Mutating a nanobody against a DUF481 domain-containing protein

The nanobody covers a patch of loops and a short helical stretch on a DUF481 domain-containing protein from Bacteroidota, where acidic side chains lie among aromatic and other nonpolar ones. All structures and binding effects here are computed, and experiments might disagree with them.

Target: MQGMEAKDLRFLKDKRLLICLFLYSLTFLAKAQLNESDTASFQLRTGVTGALQKGNVDLLIVSGRLDVVSNTNKALVFKSQNNSLYQEFSGFKVDNDINSRNYLYFKPFRKYYPFAMVFIQTNFRREIKNRFFGGAGYTWQVIQHSKNNLKLSGSLIYENTSFRDDQFNEGFYNGRSSIPIWRGTVYLAGWHRLFKQKVRLYYTAYWQPGIEDVPNNRASLEMGIDLPVWKGLAAALQYTYTYEQVVTSKVRQVDRILTFGLSYQIKKN

Starting nanobody: QVQLVESGGALVQPGGSLRLSCAASGFTISTRYTRWYRQAPGKEREWVAGMKRKKKKASYEDSVKGRFTISRDDARNTVYLQMNSLKPEDTAVYYCNVATYIDYWGQGTQVTVSS

Predicted structure:
Amino acid sequence: MQGMEAKDLRFLKDKRLLICLFLYSLTFLAKAQLNESDTASFQLRTGVTGALQKGNVDLLIVSGRLDVVSNTNKALVFKSQNNSLYQEFSGFKVDNDINSRNYLYFKPFRKYYPFAMVFIQTNFRREIKNRFFGGAGYTWQVIQHSKNNLKLSGSLIYENTSFRDDQFNEGFYNGRSSIPIWRGTVYLAGWHRLFKQKVRLYYTAYWQPGIEDVPNNRASLEMGIDLPVWKGLAAALQYTYTYEQVVTSKVRQVDRILTFGLSYQIKKN
Amino acid sequence: QVQLVESGGALVQPGGSLRLSCAASGFTISTRYTRWYRQAPGKEREWVAGMKRKKKKASYEDSVKGRFTISRDDARNTVYLQMNSLKPEDTAVYYCNVATYIDYWGQGTQVTVSS
């Protein structure tokens, strides 16, 4: 170890220590997903991921995420998950998907807890002008551990989706500008810290069967890997799979998107 | 296991008639929403007709209304598509489909309307 003069150590102490202490305090708060069952009064996660191809085909995908959990009442906890996706192909905009998922949980520190939720979405590539649903359900904390979390939820929702086209792959719906429907939801979410906490795996999956005679079911899987790099900052790889049984005639039922980038997380006790 | 086997596709003259059959196994057709689709060469698959479960209520694509009839024989566990006044535009591979939580498809049967 090479010796340093007192002046050099003092310089390092004045600037590096302050920066390190600030960054160090942030890293204790980093989590793969925000958890409504955490006792922290405030949690925030944000991230930007994407993909870029240049050459024979020019492709740009950018995804942004902003998640918040607020627990100021200890009995009622609010969670908001917000996502935006933007795509260009050879310099032209081809997609913008914006969604917001908002929950109100009652005493989510318990093994079982009720919640109410609302969801709002627009999605250009799926020809969704507006999608709104709201409902209520219960969550079961299957695993609640410092390194592992797994939750299973069930709910009943009422949904109305307005489309940018009125022709569907199911002709029963042809000519309709919107489809109202009741759905059940089975929702699975979890995260795991692996390899001595060097890797954070997270996922959400849901299946939303329609409650009517003409089947109209929906499923989704989001999963990702975070590799912590620096004090709350992580390299992120994110995969999304979406299936909708009833779509407008030009839309495919399945979407798959893989992106990578950075995520940043902070929480306040 | 769920299986659907279409049959009855043939070459017919314009104005002719044809009945397609879809034999189902592994489930009872009266408990499921059943559909017919068709796909012409170079075109995307299109919905032709659908039949609801208990009431046997049927819906049809506009271009086939009045000419095609979807029906069901519960005793034989079979769905039919009666096609009358056939036109060259009806030339396609016709698929039977059962819509549940996931879609089950048959192999398809070729219908050709040509003089």
């Amino acid at each position: 170890m090479q010796g340093m003069e007192a002046k050099d150590l003092r310089f390092l102490k004045d600037k590096r220590l302050l920066i390190c202490l600030f960054l160090y305090s942030l890293t204790f708060l980093a989590k793969a997903q925000l958890n409504e069952s955490d006792t922290a009064s405030f949690q925030l996660r944000t991230g930007v991921t994407g993909a870029l191809q240049k050459g024979n085909v020019d492709l740009l995908i950018v995804s942004g995420r902003l998640d918040v959990v607020s627990n100021t009442n200890k009995a009622l906890v609010f969670k908001s998950q917000n996502n935006s996706l933007y795509q260009e192909f050879s310099g032209f905009k081809v997609d913008n998907d914006i969604n917001s998922r908002n929950y109100l949980y009652f005493k989510p520190f318990r093994k079982y807890y009720p919640f109410a939720m609302v969801f709002i979405q627009t999605n250009f590539r799926r020809e969704i002008k507006n999608r709104f649903f709201g409902g209520a359900g219960y969550t079961w904390q299957v695993i609640q551990h410092s390194k592992n979390n797994l939750k299973l939820s069930g709910s009943l929702i009422y949904e109305n989706t307005s489309f940018r086209d009125d022709q569907f792959n199911e002709g029963f719906y042809n000519g309709r500008s919107s489809i109202p429907i009741w759905r059940g939801t089975v929702y699975l979410a979890g995260w795991h810290r692996l390899f001595k906490q060097k890797v954070r795996l997270y996922y959400t999956a849901y299946w939303q069967p329609g409650i009517e005679d003409v089947p109209n079911n929906r499923a989704s899987l989001e999963m990702g890997i975070d590799l912590p790099v620096w004090k709350g900052l992580a390299a992120a790889l994110q995969y999304t799979y979406t299936y909708e049984q009833v779509v407008t005639s030009k839309v495919r039922q399945v979407d798959r998107i893989l992106t990578f980038g950075l995520s940043y997380q902070i929480k306040k006790n | 296991q769920v299986q659907l086997v279409e049959s009855g596709g043939a070459l017919v003259q314009p104005g002719g008639s044809l009945r397609l059959s879809c034999a189902a196994s592994g489930f009872t057709i009266s408990t499921r929403y059943t559909r017919w689709y068709r796909q012409a060469p170079g075109k995307e698959r299109e919905w032709v007709a659908g039949m609801k479960r208990k009431k046997k209520k049927a819906s049809y694509e506009d271009s086939v209304k009045g000419r095609f009839t979807i029906s069901r024989d519960d005793a034989r566990n079979t769905v039919y598509l009666q096609m009358n006044s056939l036109k060259p535009e009806d030339t396609a591979v016709y698929y039977c489909n059962v819509a549940t939580y996931i879609d089950y498809w048959g192999q398809g049967t070729q219908v050709t309307v040509s003089s």

Numbering runs sequentially along each chain and follows no antibody scheme. Nanobody positions go up to 115, and every residue named with a higher number belongs to the target.

In the starting model, Y33 and R35 of CDR1 and W47 of the framework converge on the target's E170. In CDR2, K52 rests against F172, D213 and V214, and R53 pairs with D213. CDR3 reaches W207, P209, P215, N217 and Q245. Each variant is built on, and compared with, the current lead, which at first is this design.

The first variant combines Y33K in CDR1 with Y101F in CDR3, and its predicted affinity is lower. Y33 hydrogen-bonds to E170 and lies against V214 and P215, while Y101 contacts W207 and P209. Lysine offers a charge to suit E170 but no ring for the nonpolar surface. The model cannot place this variant reliably, and the starting design stays.

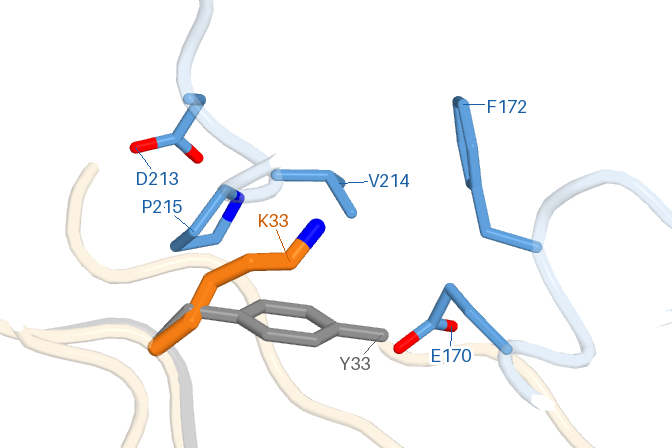
Y33K laid onto the earlier design's pose near E170, V214 and P215, with the old side chain gray, the new one orange and target residues blue. In every panel, a dashed line is a polar contact in that particular model; some don't hold up in repeat predictions, and the text doesn't count them.

Pairing Y101F with K54I in CDR2 is computed to be favorable. K54 has no stable contact, whereas I54 hydrogen-bonds to D213 through its backbone, and R53 gains a similar bond. F101 only grazes the target, losing the tyrosine's packing and backbone bond to N217. The benefit may therefore come from a better-seated CDR2, and Y33K now looks the likelier cause of the previous loss. Both mutations enter the current lead.

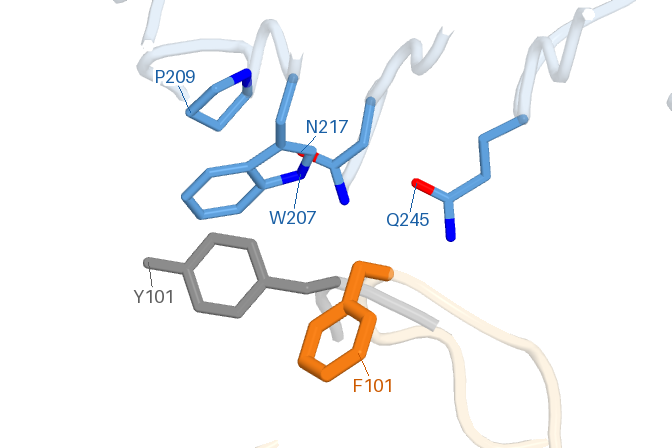
Y101F with target residues W207, P209, N217 and Q245.

With R35H and F101S, predicted affinity is much lower. R35 forms a salt bridge with E170, which the shorter, mostly neutral histidine is unlikely to reproduce. F101 has little contact to lose, so suspicion falls on position 35, though no dependable pose emerges to confirm it.

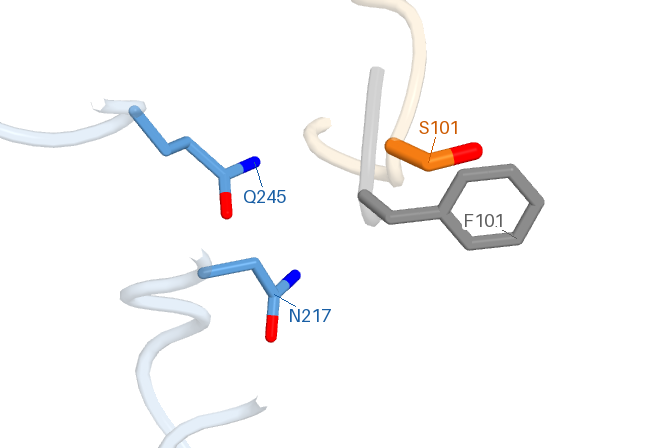
F101S laid onto the earlier design's pose near N217 and Q245.

Y33F and R35K together are predicted to be strongly deleterious, and the binding mode becomes uncertain. Both look conservative, but both alter partners of E170. Phenylalanine lacks the hydroxyl that donates a hydrogen bond, and lysine keeps the charge without arginine's broad guanidinium group.

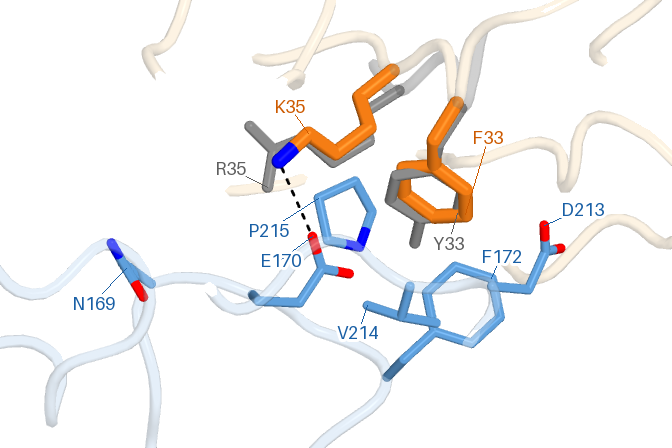
Y33F and R35K with N169, E170, F172, V214 and P215.

A variant carrying Y33F and R53M is far less likely to bind, by the model, which finds no convincing placement for it. Methionine is long like arginine but cannot form a salt bridge with D213. With the Y33 hydroxyl also gone, two acidic target residues each lose a side-chain partner.

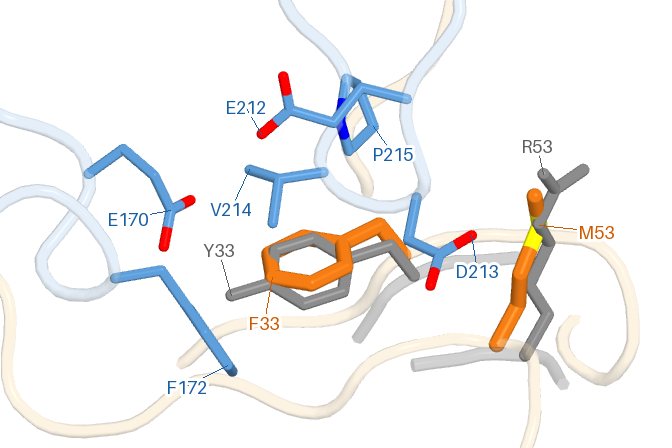
Y33F and R53M with E170, E212, D213, V214 and P215.

The combination of R53L and F101L is predicted to be harmful. L101 settles against W207, but L53 has no lasting contact where arginine held D213. The backbone bond from I54 to D213, the contact of K52 with V214 and the bond from W47 to E170 also disappear. A nonpolar gain in CDR3 apparently cannot offset this wider loosening.

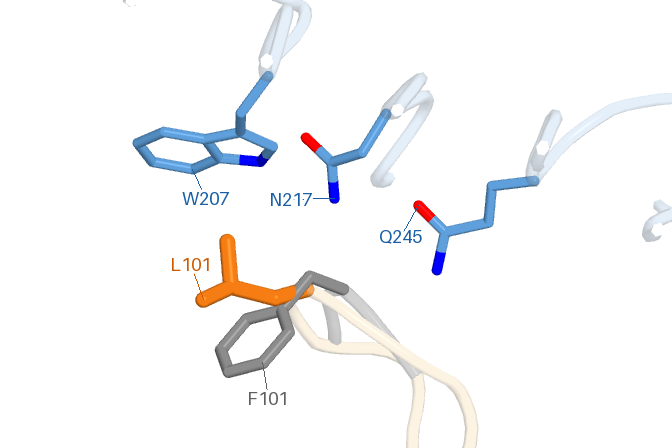
F101L with W207, N217 and Q245.

R35N with R53Q is computed to be highly unfavorable. The amides can donate hydrogen bonds, but they are shorter than arginine and uncharged, so neither salt bridge, to E170 or to D213, can remain. The model yields no trustworthy complex.

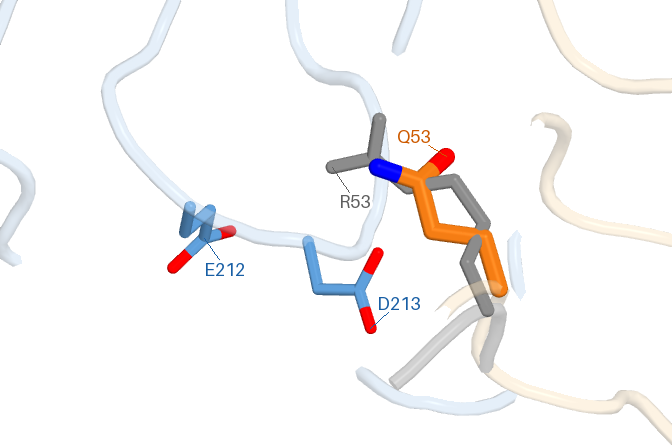
R53Q laid onto the earlier design's pose near E212 and D213.

For R35Q with R53T, predicted affinity is also far lower, and the pose is unresolved. Glutamine reaches further than asparagine toward E170 but is still neutral, and threonine has little of the reach that arginine uses at D213. Which substitution costs more is unclear.

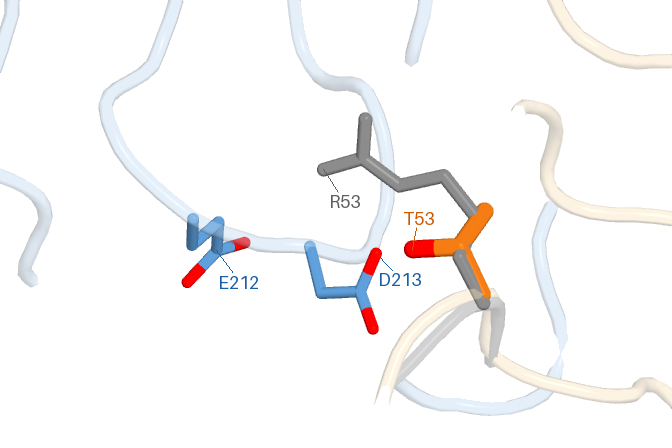
R53T laid onto the earlier design's pose near E212 and D213.

Combining R53E with D103T in CDR3 is predicted to be very harmful. D103 only brushes Q245, whereas glutamate at 53 would put a negative charge beside E212 and D213. Repulsion is a plausible cause, although there is no reliable structure to inspect.

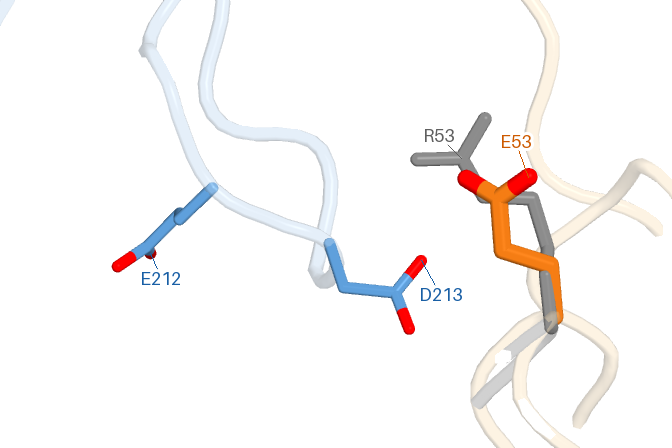
R53E laid onto the earlier design's pose near E212 and D213.

Y33V and F101K make the nanobody much less likely to bind, by the model, and leave its position in doubt. Valine cannot hydrogen-bond to E170 through its side chain and offers V214 and P215 less surface than a ring. Lysine adds a charge where F101 skims W207 and Y243, which may also cost something.

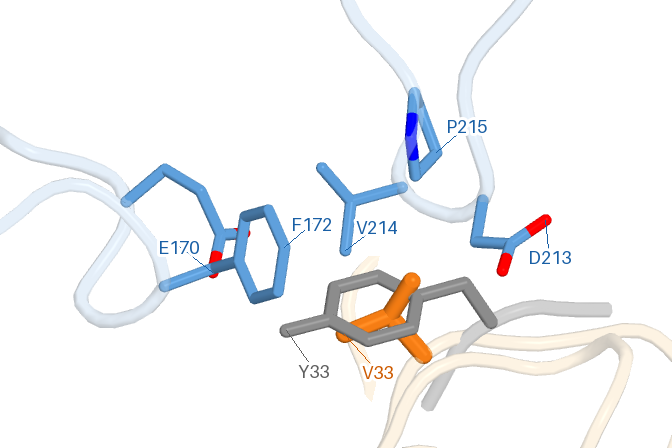
Y33V with E170, F172, V214 and P215.

The pair Y33L and I102K is computed to be strongly unfavorable, again without a credible pose. I102, in CDR3, has no persistent target contact, so the direct loss is probably at 33, where leucine keeps nonpolar bulk but has nothing polar for E170. An effect of K102 on the loop's shape remains possible.

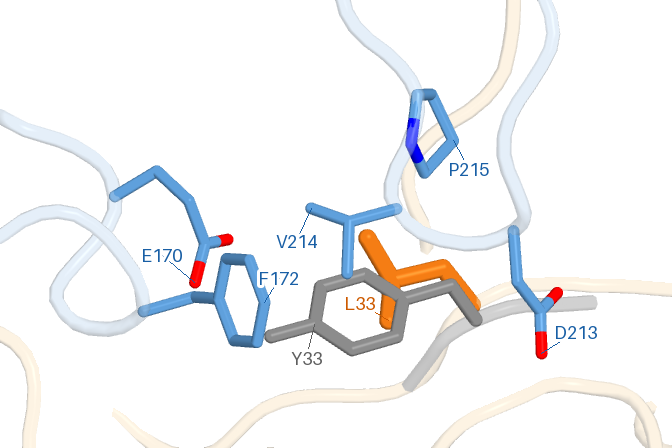
Y33L laid onto the earlier design's pose near E170, V214 and P215.

Next come R53F and F101Y, and predicted affinity is much lower. No clear binding mode is found. Tyrosine at 101 is compatible with a bound pose in the starting design, which points to F53, a ring with neither charge nor side-chain donors for D213.

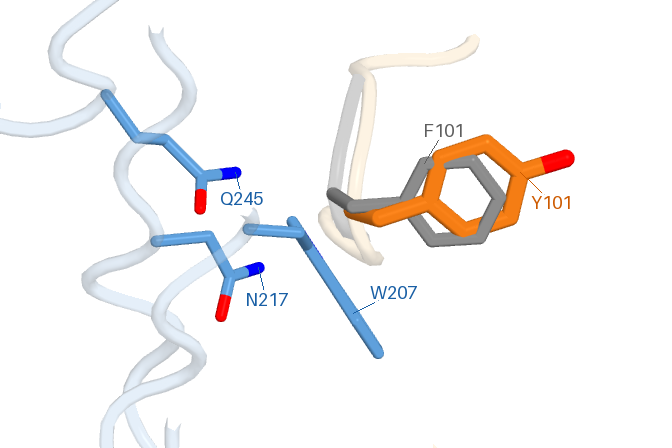
F101Y with W207, N217 and Q245.

K52G and K57A, both in CDR2, are predicted to be beneficial. K52 gives up its packing on F172, D213 and V214, K57 has no regular contact to lose, and both small replacements just graze D213. The nanobody shifts, bringing W47 against F172 and letting R53 hydrogen-bond to the backbone of G210 and E212. It loses the R53 salt bridge and the bonds from Y37 to N169 and W47 to E170. Removing bulk seems to permit a better fit, and this variant becomes the current lead.

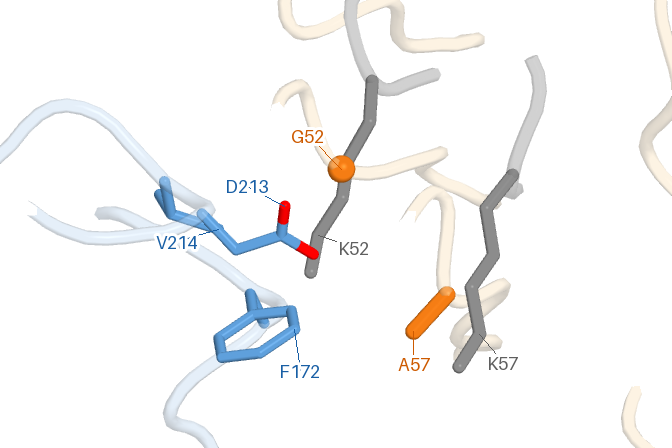
K52G and K57A with F172, D213 and V214.

Adding K55T and S59Q in CDR2 gives higher predicted affinity. T55 keeps the lysine's packing and backbone bond to D213 and adds a side-chain hydrogen bond, as suits a short hydroxyl beside a carboxylate. Q59 lies against F172 as serine did, and Y33 now contacts that ring too. The two contributions cannot be separated, and both mutations join the current lead.

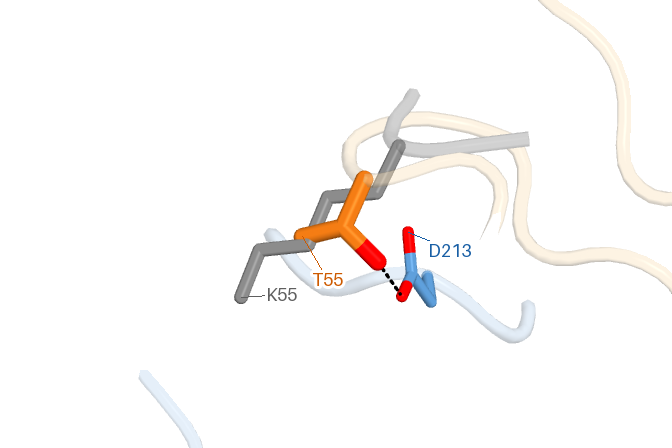
K55T with D213.

Introducing G52K and K56R in CDR2 is predicted to be markedly deleterious. K52 regains its old contacts, while R56 loses the lysine's faint touch on D213. The pose moves, and R53 recovers its salt bridge but loses its bond to G210 and its main-chain pairing with D213. W47 leaves F172. This partial reversal of the earlier shift suggests that a small residue at 52 matters more than the salt bridge.

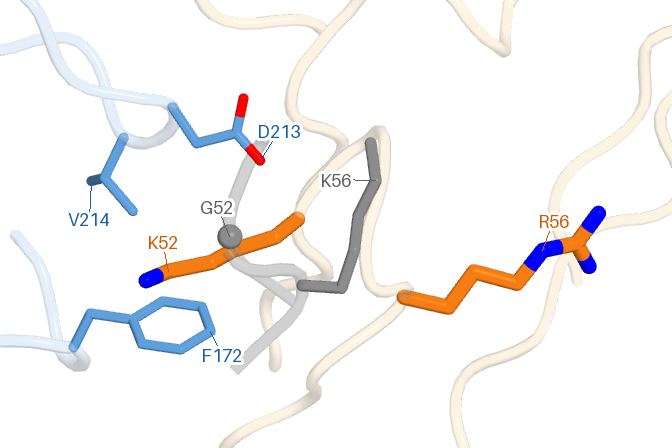
G52K and K56R with F172, D213 and V214.

The CDR2 mutations G50S and A57V are computed to be very unfavorable. S50 just touches F172, as glycine does, and V57 loses alanine's light contacts with F172 and D213. Y33 comes away from F172, and R53 loses a backbone bond to D213. Extra bulk may disturb the loop's seating, but these modest changes do not fully explain so large a drop.

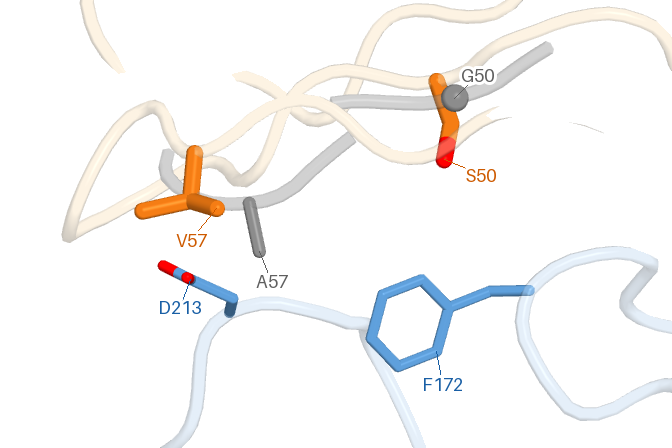
G50S and A57V with F172 and D213.

With Y33F and R53G, the nanobody is far less likely to bind, by the model. F33 still rests on F172, V214 and P215 but loses its contacts with E170. G53 keeps only a backbone bond to D213, giving up the bonds to G210 and E212 and the packing on D213 and P215, and I54 slips off E212. The tyrosine hydroxyl and the arginine side chain may both matter here.

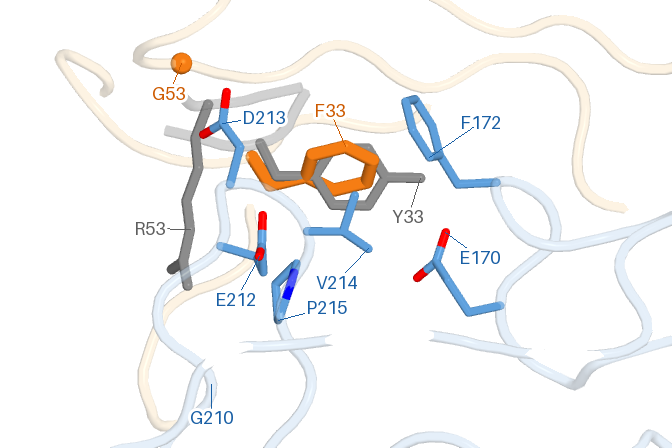
Y33F and R53G with E170, F172, G210, E212, D213, V214 and P215.

The best design overall carries K52G, K54I, K55T, K57A, S59Q and Y101F. It is predicted to bind far better than the start, with moderate confidence in the modelled interface.

Final nanobody: QVQLVESGGALVQPGGSLRLSCAASGFTISTRYTRWYRQAPGKEREWVAGMGRITKAAQYEDSVKGRFTISRDDARNTVYLQMNSLKPEDTAVYYCNVATFIDYWGQGTQVTVSS

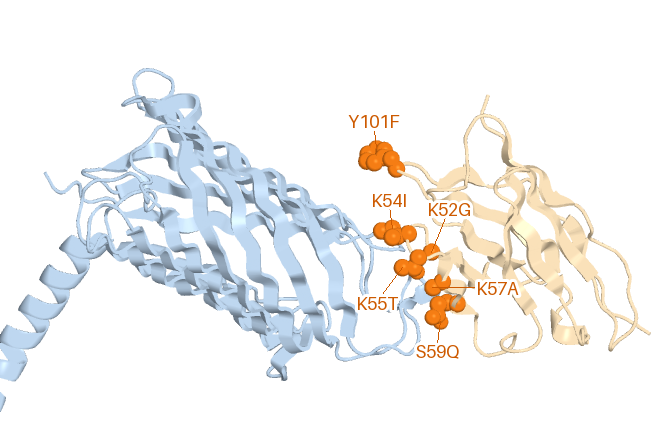
The whole final complex, with the target pale blue, the nanobody pale orange and side chains that differ from the start as orange spheres.

On this target, the predictions favor surrounding E170 with hydrogen-bond donors: tyrosine at 33, arginine at 35 for a salt bridge, and tryptophan at 47. The two aromatic rings also cover F172, along with Q59, while Y33 and A99 meet P215. For the loop from G210 to D213, they favor arginine at 53 reaching the target's backbone, isoleucine at 54 against E212, and a short hydroxyl side chain at 55, with all three binding D213 through their main chains.

The predictions also favor small residues at 50, 52 and 57, and argue against adding bulk there or placing an acid near D213. Every variant that replaces Y33, R35 or R53 fares worse in the model, even with conservative substitutions. Because all mutations come in pairs, these single-position preferences remain inferences.